An isoleucine on one strand of the target lay at the heart of this site, with hydrophobic side chains from a nanobody gathered around it. The target was a CBS domain-containing protein from Pseudonocardiaceae.

Target: MELATAPVISIDDETDALAALRAMHTNQIRHLPVLSAGSCVGIVSETDLLTGLLTRTRGPLPTCGELCRRPAPSVDERASRAHVARVMRESASDAVVVWSGRHVVGVLTAVDLVRSLVQEGETP

Starting nanobody: EVQLVESGGGLVQPGGSLRLSCTASGMVTNIKSMGWYRQAPGNQRELAATISSSGRIKYADSVKGRFTISRDKNTVYLQMNSLKPEDTAVYYCHLKLGLDEYLIISYWGQGTQVTVSS

This is the structural model for those sequences.
């Protein structure tokens, strides 16, 4: 929980990839939980959005719902750092969604995990 | 930056009442919804009640008819009547804002304890 105490920023599944990328850039974030009818159905990365845009040459822009990873790589709020790292490795993802039951309470990135380990090592 | 301040929790006997309040302070604009979630020891966080910016209200089945949610500007209230031991939990305030045209930010309060016991 402490690793994910920042507010949770998310995006609706119907938002197109270009709009999502602009929102990511404006807000300096690279991963977004994707919501369908208010419930998290996946997570989308900057790379997922870029890949989707580069491979879609005709028709309407792809949406976050189409491009997100389903299910999102996920951990429970009580998960150990080791478990989080294992999920990231197994899913080949540098971010996981943190859940309390059916509710997203945070997002953890690989950078957040590394930062936490550095802070622990610095505490006498 | 936005902070949520919860109050109104405490100890009450079965059948009693409590009124929770939660005020969102700071740069609070574009509220999409406010609500209350609860988490009993050893259990997962679950919805109790939400109210949208348009006034649409949703209750968990377990509290329907006993709890009433209302909102006044940046403050959300939960009137809890006919309390049961099963209502014992930490109650978390939840706020959804629109960050920009596309993004939603969710904030969670630190929680306020409600204990129902004889």
């Amino acid at each position: 929980m402490e690793l994910a105490t920042a507010p949770v920023i998310s995006i609706d599944d119907e938002t197109d990839a270009l709009a999502a990328l602009r929102a990511m850039h404006t807000n300096q974030i690279r991963h977004l939980p994707v919501l369908s009818a208010g419930s998290c159905v996946g997570i989308v990365s900057e790379t997922d959005l870029l890949t989707g845009l580069l491979t879609r040459t005709r028709g309407p822009l792809p949406t976050c719902g189409e491009l997100c990873r389903r299910p999102a790589p996920s951990v429970d709020e009580r998960a150990s750092r080791a478990h989080v790292a294992r999920v990231m490795r197994e899913s080949a993802s540098d971010a996981v969604v943190v859940w309390s039951g059916r509710h997203v309470v945070g997002v953890l990135t690989a950078v957040d995990l590394v930062r936490s380990l550095v802070q622990e090592g610095e505490t006498p | 930056e936005v902070q949520l301040v919860e109050s109104g929790g405490g100890l009450v006997q079965p059948g009693g009442s409590l009124r929770l309040s939660c005020t969102a302070s700071g740069m609070v604009t574009n509220i999409k919804s406010m609500g209350w979630y609860r988490q009993a020891p050893g259990n997962q966080r679950e919805l109790a009640a939400t109210i949208s910016s348009s006034g649409r209200i949703k209750y968990a089945d377990s509290v329907k008819g006993r709890f009433t949610i209302s909102r006044d500007k940046n403050t959300v209230y939960l009137q809890m009547n006919s309390l049961k031991p099963e209502d014992t939990a930490v109650y978390y305030c939840h706020l959804k804002l629109g960050l920009d045209e596309y993004l939603i930010i969710s904030y969670w309060g630190q929680g306020t304890q409600v204990t129902v016991s004889s």

All structures and rankings here came from prediction, not from measured affinities. Numbering runs sequentially along each chain, not by an antibody scheme.

The isoleucine, Ile9, met Leu99, Leu103 and Ile105 of the nanobody's CDR3 loop. That loop ran alongside the target strand, with Ile104 and Ser106 making backbone hydrogen bonds to target Ser10 and Val8, while the framework covered a second patch. Each variant was built on the template, the best design so far, and every substitution was in the nanobody.

## Variant 1

Tyr102→Leu/Ile104→Gly/Ser106→Ala was predicted to bind far worse, and no reliable pose emerged. Tyr102 had rested on target Thr15 and Ala19. Losing its ring, or loosening the paired strand with glycine, could have been responsible.

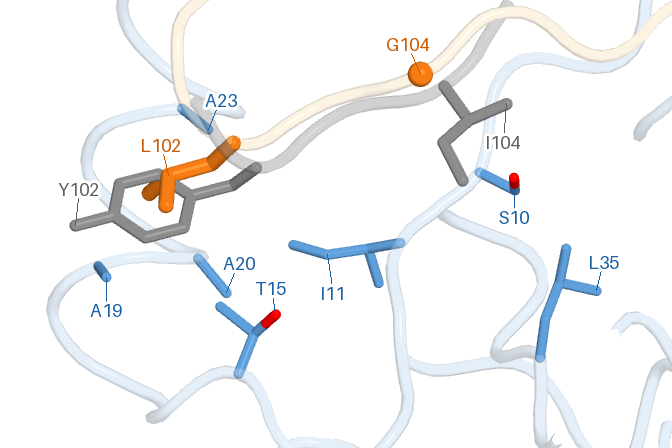
Tyr102→Leu and Ile104→Gly near target Ser10, Thr15 and Ala19, with old side chains gray, new ones orange and target residues blue. The close-ups each come from a single predicted structure, whose polar contacts are dashed; only those that persist from model to model count as bonds in the text.

## Variant 2

Leu99→Phe/Leu103→Tyr/Ile104→Tyr ranked far lower and could not be placed with confidence. Leu103 had nestled among target Ile9, Ile11, Ala23, Asn27 and Leu32, a pocket perhaps too tight for tyrosine.

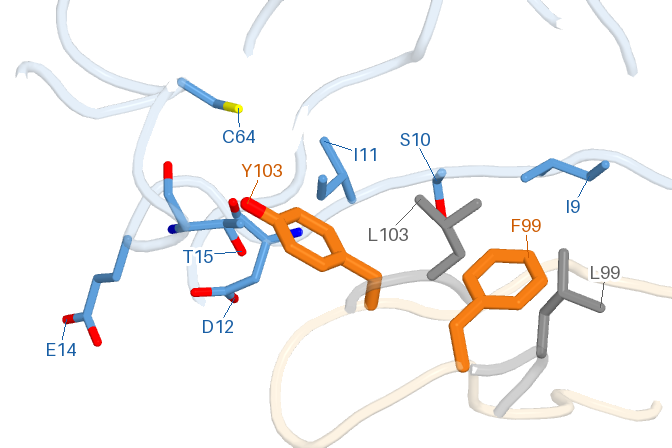
Leu103→Tyr and Leu99→Phe, overlaid on the template's pose, near target Ile9 and Ile11.

## Variant 3

Ser52→Pro/Lys58→Asn/Ile104→Ser was predicted to improve binding and became the template. Neither CDR2 position, 52 or 58, touched the target consistently, and Ser104 kept the backbone bond to target Ser10. The contacts did not explain the gain.

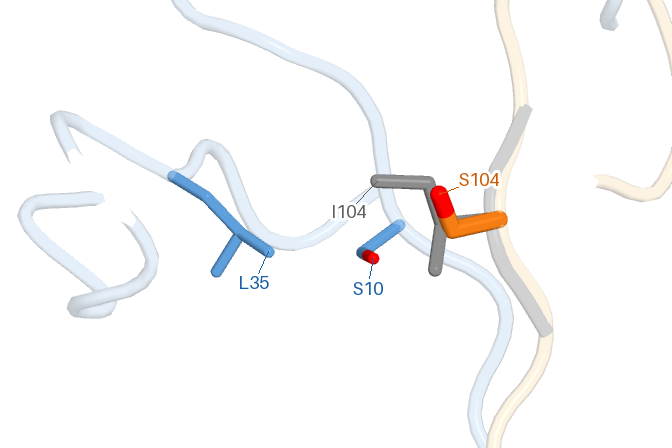
Ile104→Ser beside target Ser10 and Leu35.

## Variant 4

With Asp100→Pro/Ser104→Leu, the design ranked far lower and its pose became uncertain. Asp100 had hydrogen-bonded to target Asn27. Proline cannot offer that side-chain bond and may also have bent the loop.

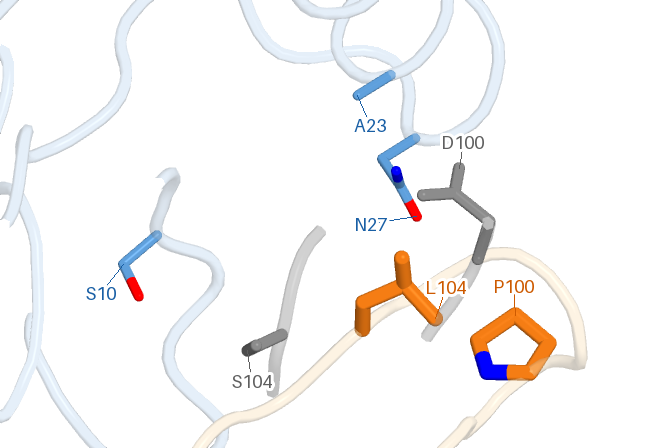
Ser104→Leu and Asp100→Pro near target Ser10 and Asn27.

## Variant 5

Pro52→Lys/Tyr102→His was predicted to bind worse. Position 52 stayed clear of the target and histidine still met target Thr15 and Ala19, but the nanobody shifted. Its Lys96 gained a salt bridge to target Asp12, while framework Tyr37, Gln44 and Trp108 lost target His103, Gly101 and Val105, respectively. The trade seems to have been a poor one.

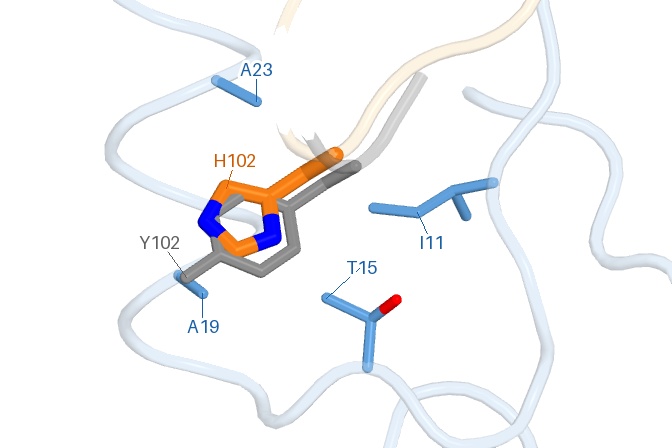
Tyr102→His near target Thr15 and Ala19.

## Variant 6

Tyr102→Val/Ser106→Ile ranked lower. Ile106 preserved the backbone bond to target Val8. Valine touched target Ile11 and Thr15 but no longer Ala19, suggesting that it lacked tyrosine's reach.

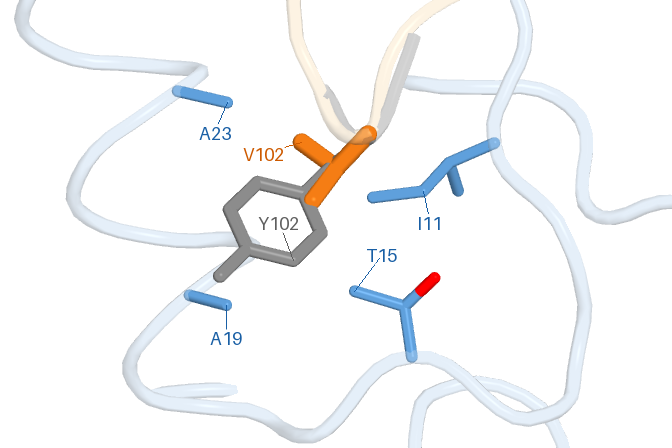
Tyr102→Val near target Ile11, Thr15 and Ala19.

## Variant 7

Asp100→Asn/Ser106→Pro was predicted to impair binding severely, leaving no dependable pose. Asparagine could in principle still bond to target Asn27. Proline, however, has no backbone NH and probably disrupted pairing with target Val8.

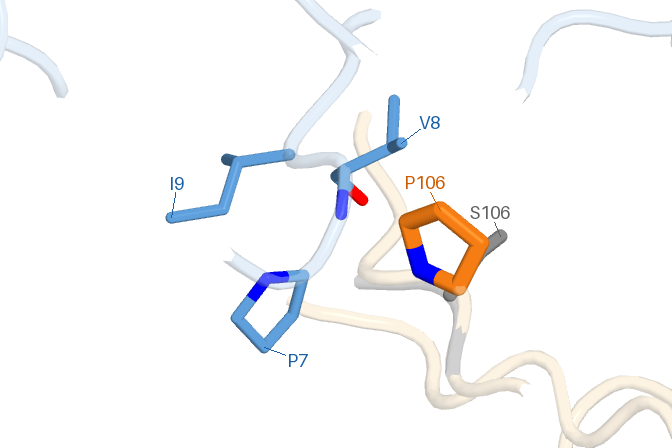
Ser106→Pro, overlaid on the template's pose, beside target Val8.

## Variant 8

The pair Leu103→Phe/Ile105→Met ranked far lower, without a settled pose. Ile105 had lain against target Pro7 and Ile9. Either a ring in the leucine's pocket or a more flexible neighbour may have spoiled the fit.

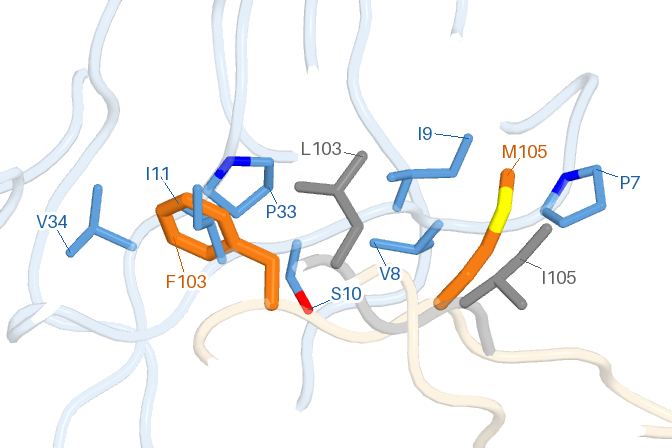
Leu103→Phe and Ile105→Met, overlaid on the template's pose, near target Pro7, Ile9 and Ile11.

## Variant 9

Ser104→Thr/Ser106→Lys was predicted to bind much worse. The backbone bonds to target Ser10 and Val8 both survived, so the contacts left the loss unexplained. Strand pairing alone was evidently insufficient.

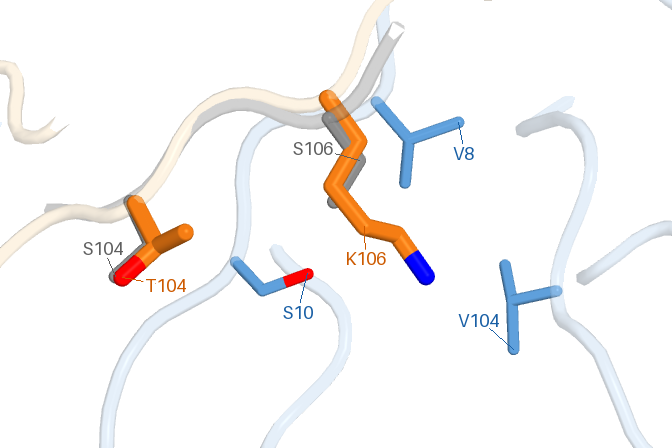
Ser106→Lys and Ser104→Thr beside target Val8 and Ser10.

## Variant 10

Tyr102→Leu/Ile105→Arg ranked far lower, and its placement was unreliable. Besides removing the ring from target Thr15 and Ala19, it introduced a charge where isoleucine had covered target Pro7 and Ile9, probably a poor match for those nonpolar residues.

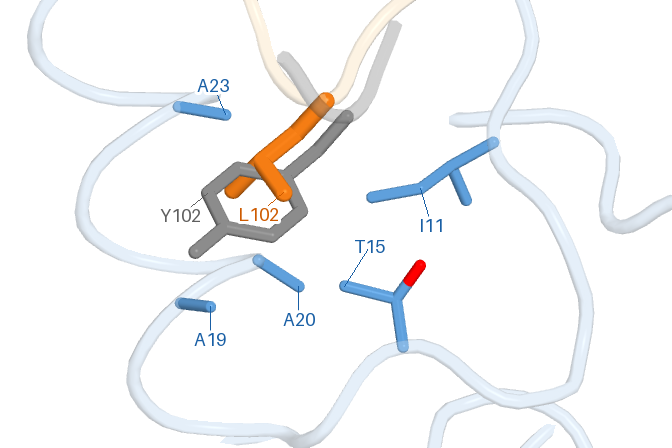
Tyr102→Leu near target Thr15 and Ala19.

## Variant 11

For Ser104→Pro/Ser106→Asp, predicted binding was far worse and no clear pose was found. Both positions had paired with the target strand. Proline and aspartate are poor strand formers, so either could have undone that pairing.

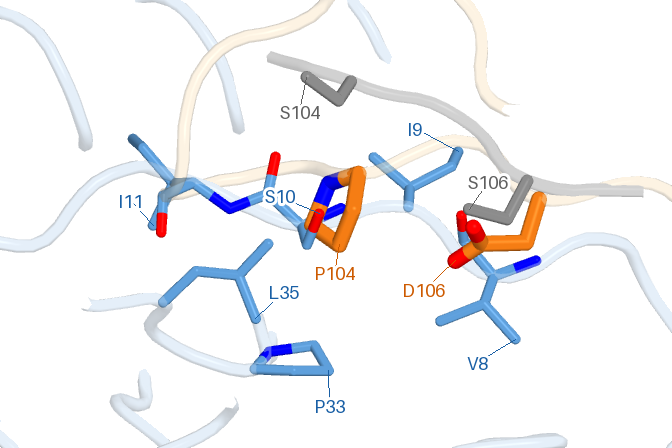
Ser106→Asp and Ser104→Pro, overlaid on the template's pose, beside target Val8 and Ser10.

## Variant 12

Lys96→Trp/Leu97→Met ranked far higher and became the template. Lysine had only grazed target Leu35, whereas tryptophan packed against it, and Ser104 gained an additional hydrogen bond to target Ser10. Position 97 made no consistent contact either way. Covering the leucine with a broad ring was the likeliest benefit, though the substitutions were not separated.

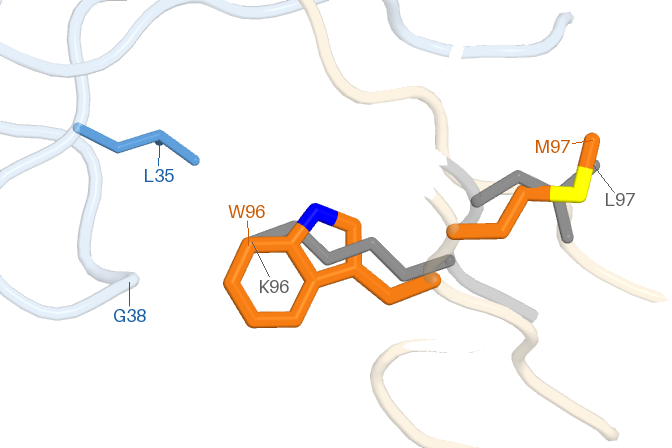
Lys96→Trp and Leu97→Met near target Leu35 and Gly38.

## Variant 13

Leu103→Met/Tyr107→Phe was predicted to impair binding greatly. Phe107 still met target Pro7, and Tyr102 gained a backbone bond to target Asp12. Methionine retained most of the pocket, but both it and Asp100 lost target Asn27, hinting that leucine's branched shape helped seat the loop.

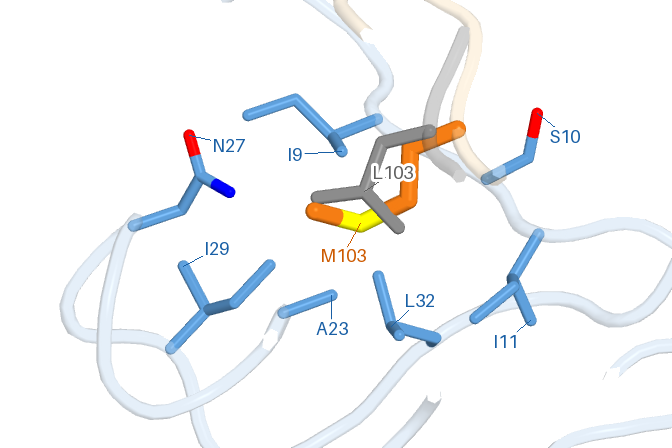
Leu103→Met among target Ile9, Ile11, Ala23, Asn27 and Leu32.

## Variant 14

Leu99→Phe/Tyr102→Pro/Ile105→Leu ranked much lower. Leu105 kept isoleucine's contacts, but Phe99 left target Ile9 for Asn27, and Pro102 met target Ile11, Thr15 and Ala23 while losing Ala19. Reduced cover over Ile9 and Ala19 may have been the cost.

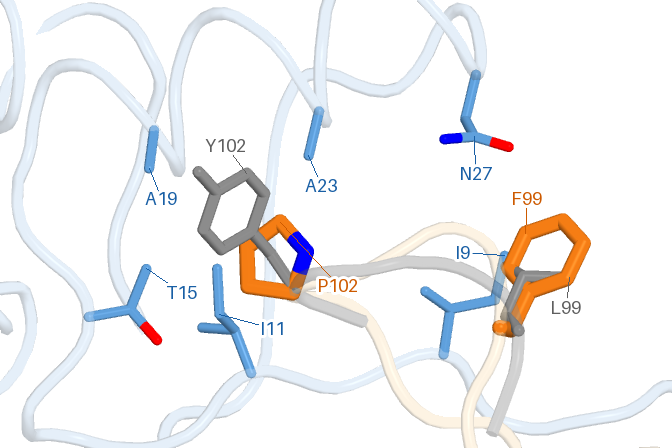
Tyr102→Pro and Leu99→Phe near target Ile9, Thr15, Ala19 and Asn27.

## Variant 15

Leu99→Met/Leu103→Phe/Ser104→Lys was predicted to bind far worse, with no trustworthy pose. It replaced both leucines on target Ile9 and the serine bonded to target Ser10. Crowding at position 103 was again plausible, but not isolated.

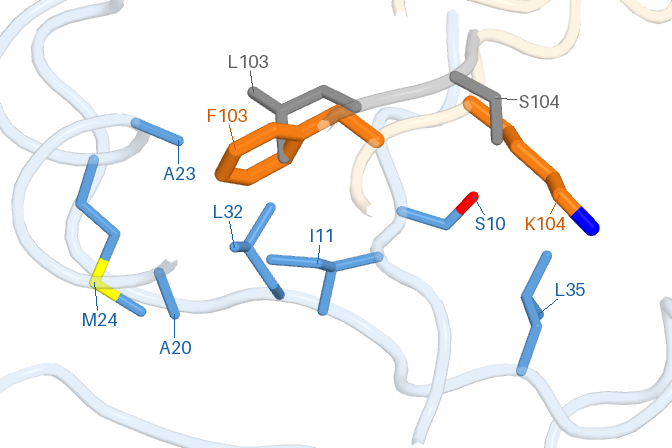
Leu103→Phe and Ser104→Lys, overlaid on the template's pose, near target Ser10, Ala23 and Leu32.

## Variant 16

Tyr102→Val/Ile105→His/Tyr107→Leu ranked far lower and yielded no convincing pose. Ile105 and Tyr107 had shared target Pro7, and polar histidine and smaller leucine may have covered it poorly, compounding the loss of the ring at 102.

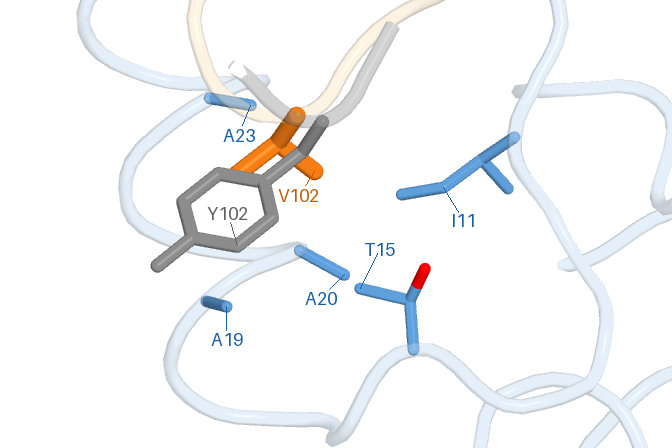
Tyr102→Val near target Thr15 and Ala19.

## Variant 17

Trp96→Lys/Ser104→Ile, restoring two starting residues, was predicted to impair binding. Lysine lost the packing on target Leu35, and isoleucine kept only the backbone bond to target Ser10. This supported a role for tryptophan, a small hydroxyl residue at 104, or both.

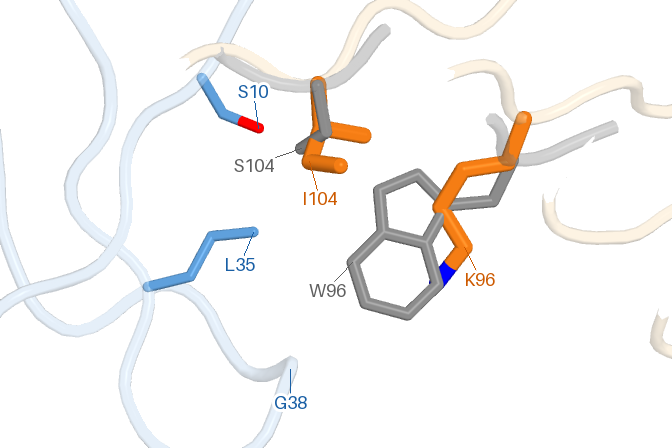
Ser104→Ile and Trp96→Lys near target Ser10, Leu35 and Gly38.

## Variant 18

Gly98→Pro/Ser104→Thr ranked higher and was carried forward. Position 98 made no consistent contact before or after, and threonine held the backbone bond to target Ser10 without serine's additional one. With no contact gained, a stiffer loop or threonine's preference for strands is only a possible explanation. Threonine's acceptance here also cast suspicion on Lys106 in variant 9.

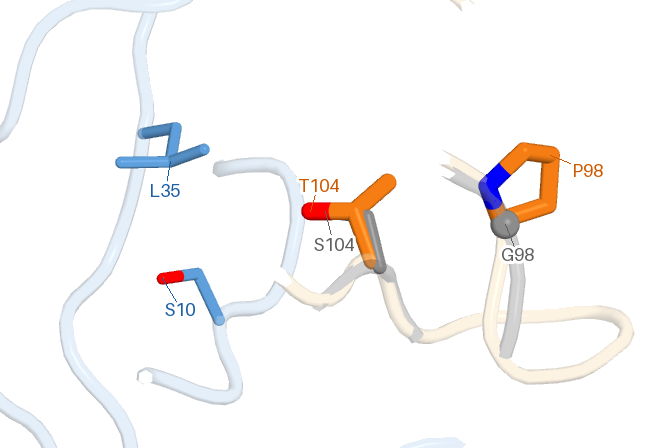
Ser104→Thr and Gly98→Pro near target Ser10 and Leu35.

## The resulting design

Variant 18 was the best overall, with a confidently modelled interface, and was predicted to bind far better than the start. It carried Ser52→Pro/Lys58→Asn/Lys96→Trp/Leu97→Met/Gly98→Pro/Ile104→Thr.

Final nanobody: EVQLVESGGGLVQPGGSLRLSCTASGMVTNIKSMGWYRQAPGNQRELAATIPSSGRINYADSVKGRFTISRDKNTVYLQMNSLKPEDTAVYYCHLWMPLDEYLTISYWGQGTQVTVSS

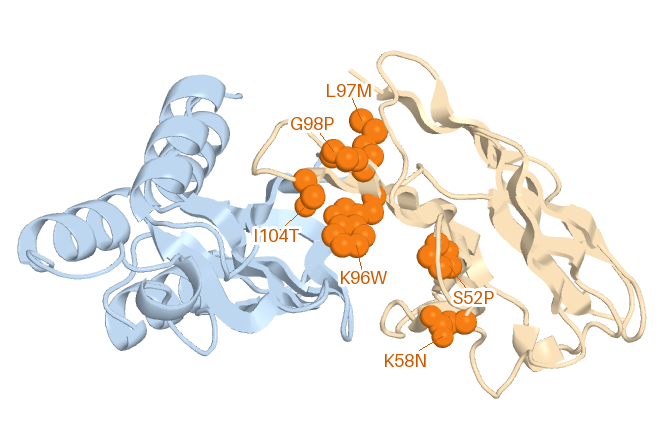
The final complex, with the target pale blue, the nanobody pale orange and side chains that differ from the start as orange spheres.

The predictions favored a CDR3 strand paired with target Ser10 and Val8, with serine or threonine at 104 and serine at 106. Around target Ile9 they favored branched aliphatic residues: Leu99, Ile105 and the pocket-filling Leu103. Aromatic rings suited the flanks, with Tyr102 on target Thr15 and Ala19, Tyr107 on target Pro7, and Trp96 on target Leu35 and Gly38. Asp100 supplied a polar partner for target Asn27. In the framework, Tyr37 and Trp108 covered target His103, while Gln39 and Arg45 bonded to target Glu77 and Ser100.

Because substitutions always came in groups, the cautions rest on patterns. The predictions disfavored replacing Leu103, especially with a ring, shrinking Tyr102, putting polar or charged residues at 105 or charges at 106, and shifting the framework off its patch. Proline was accommodated at the noncontacting positions 52 and 98, but was disfavored at 100, 102 and the strand-pairing positions 104 and 106.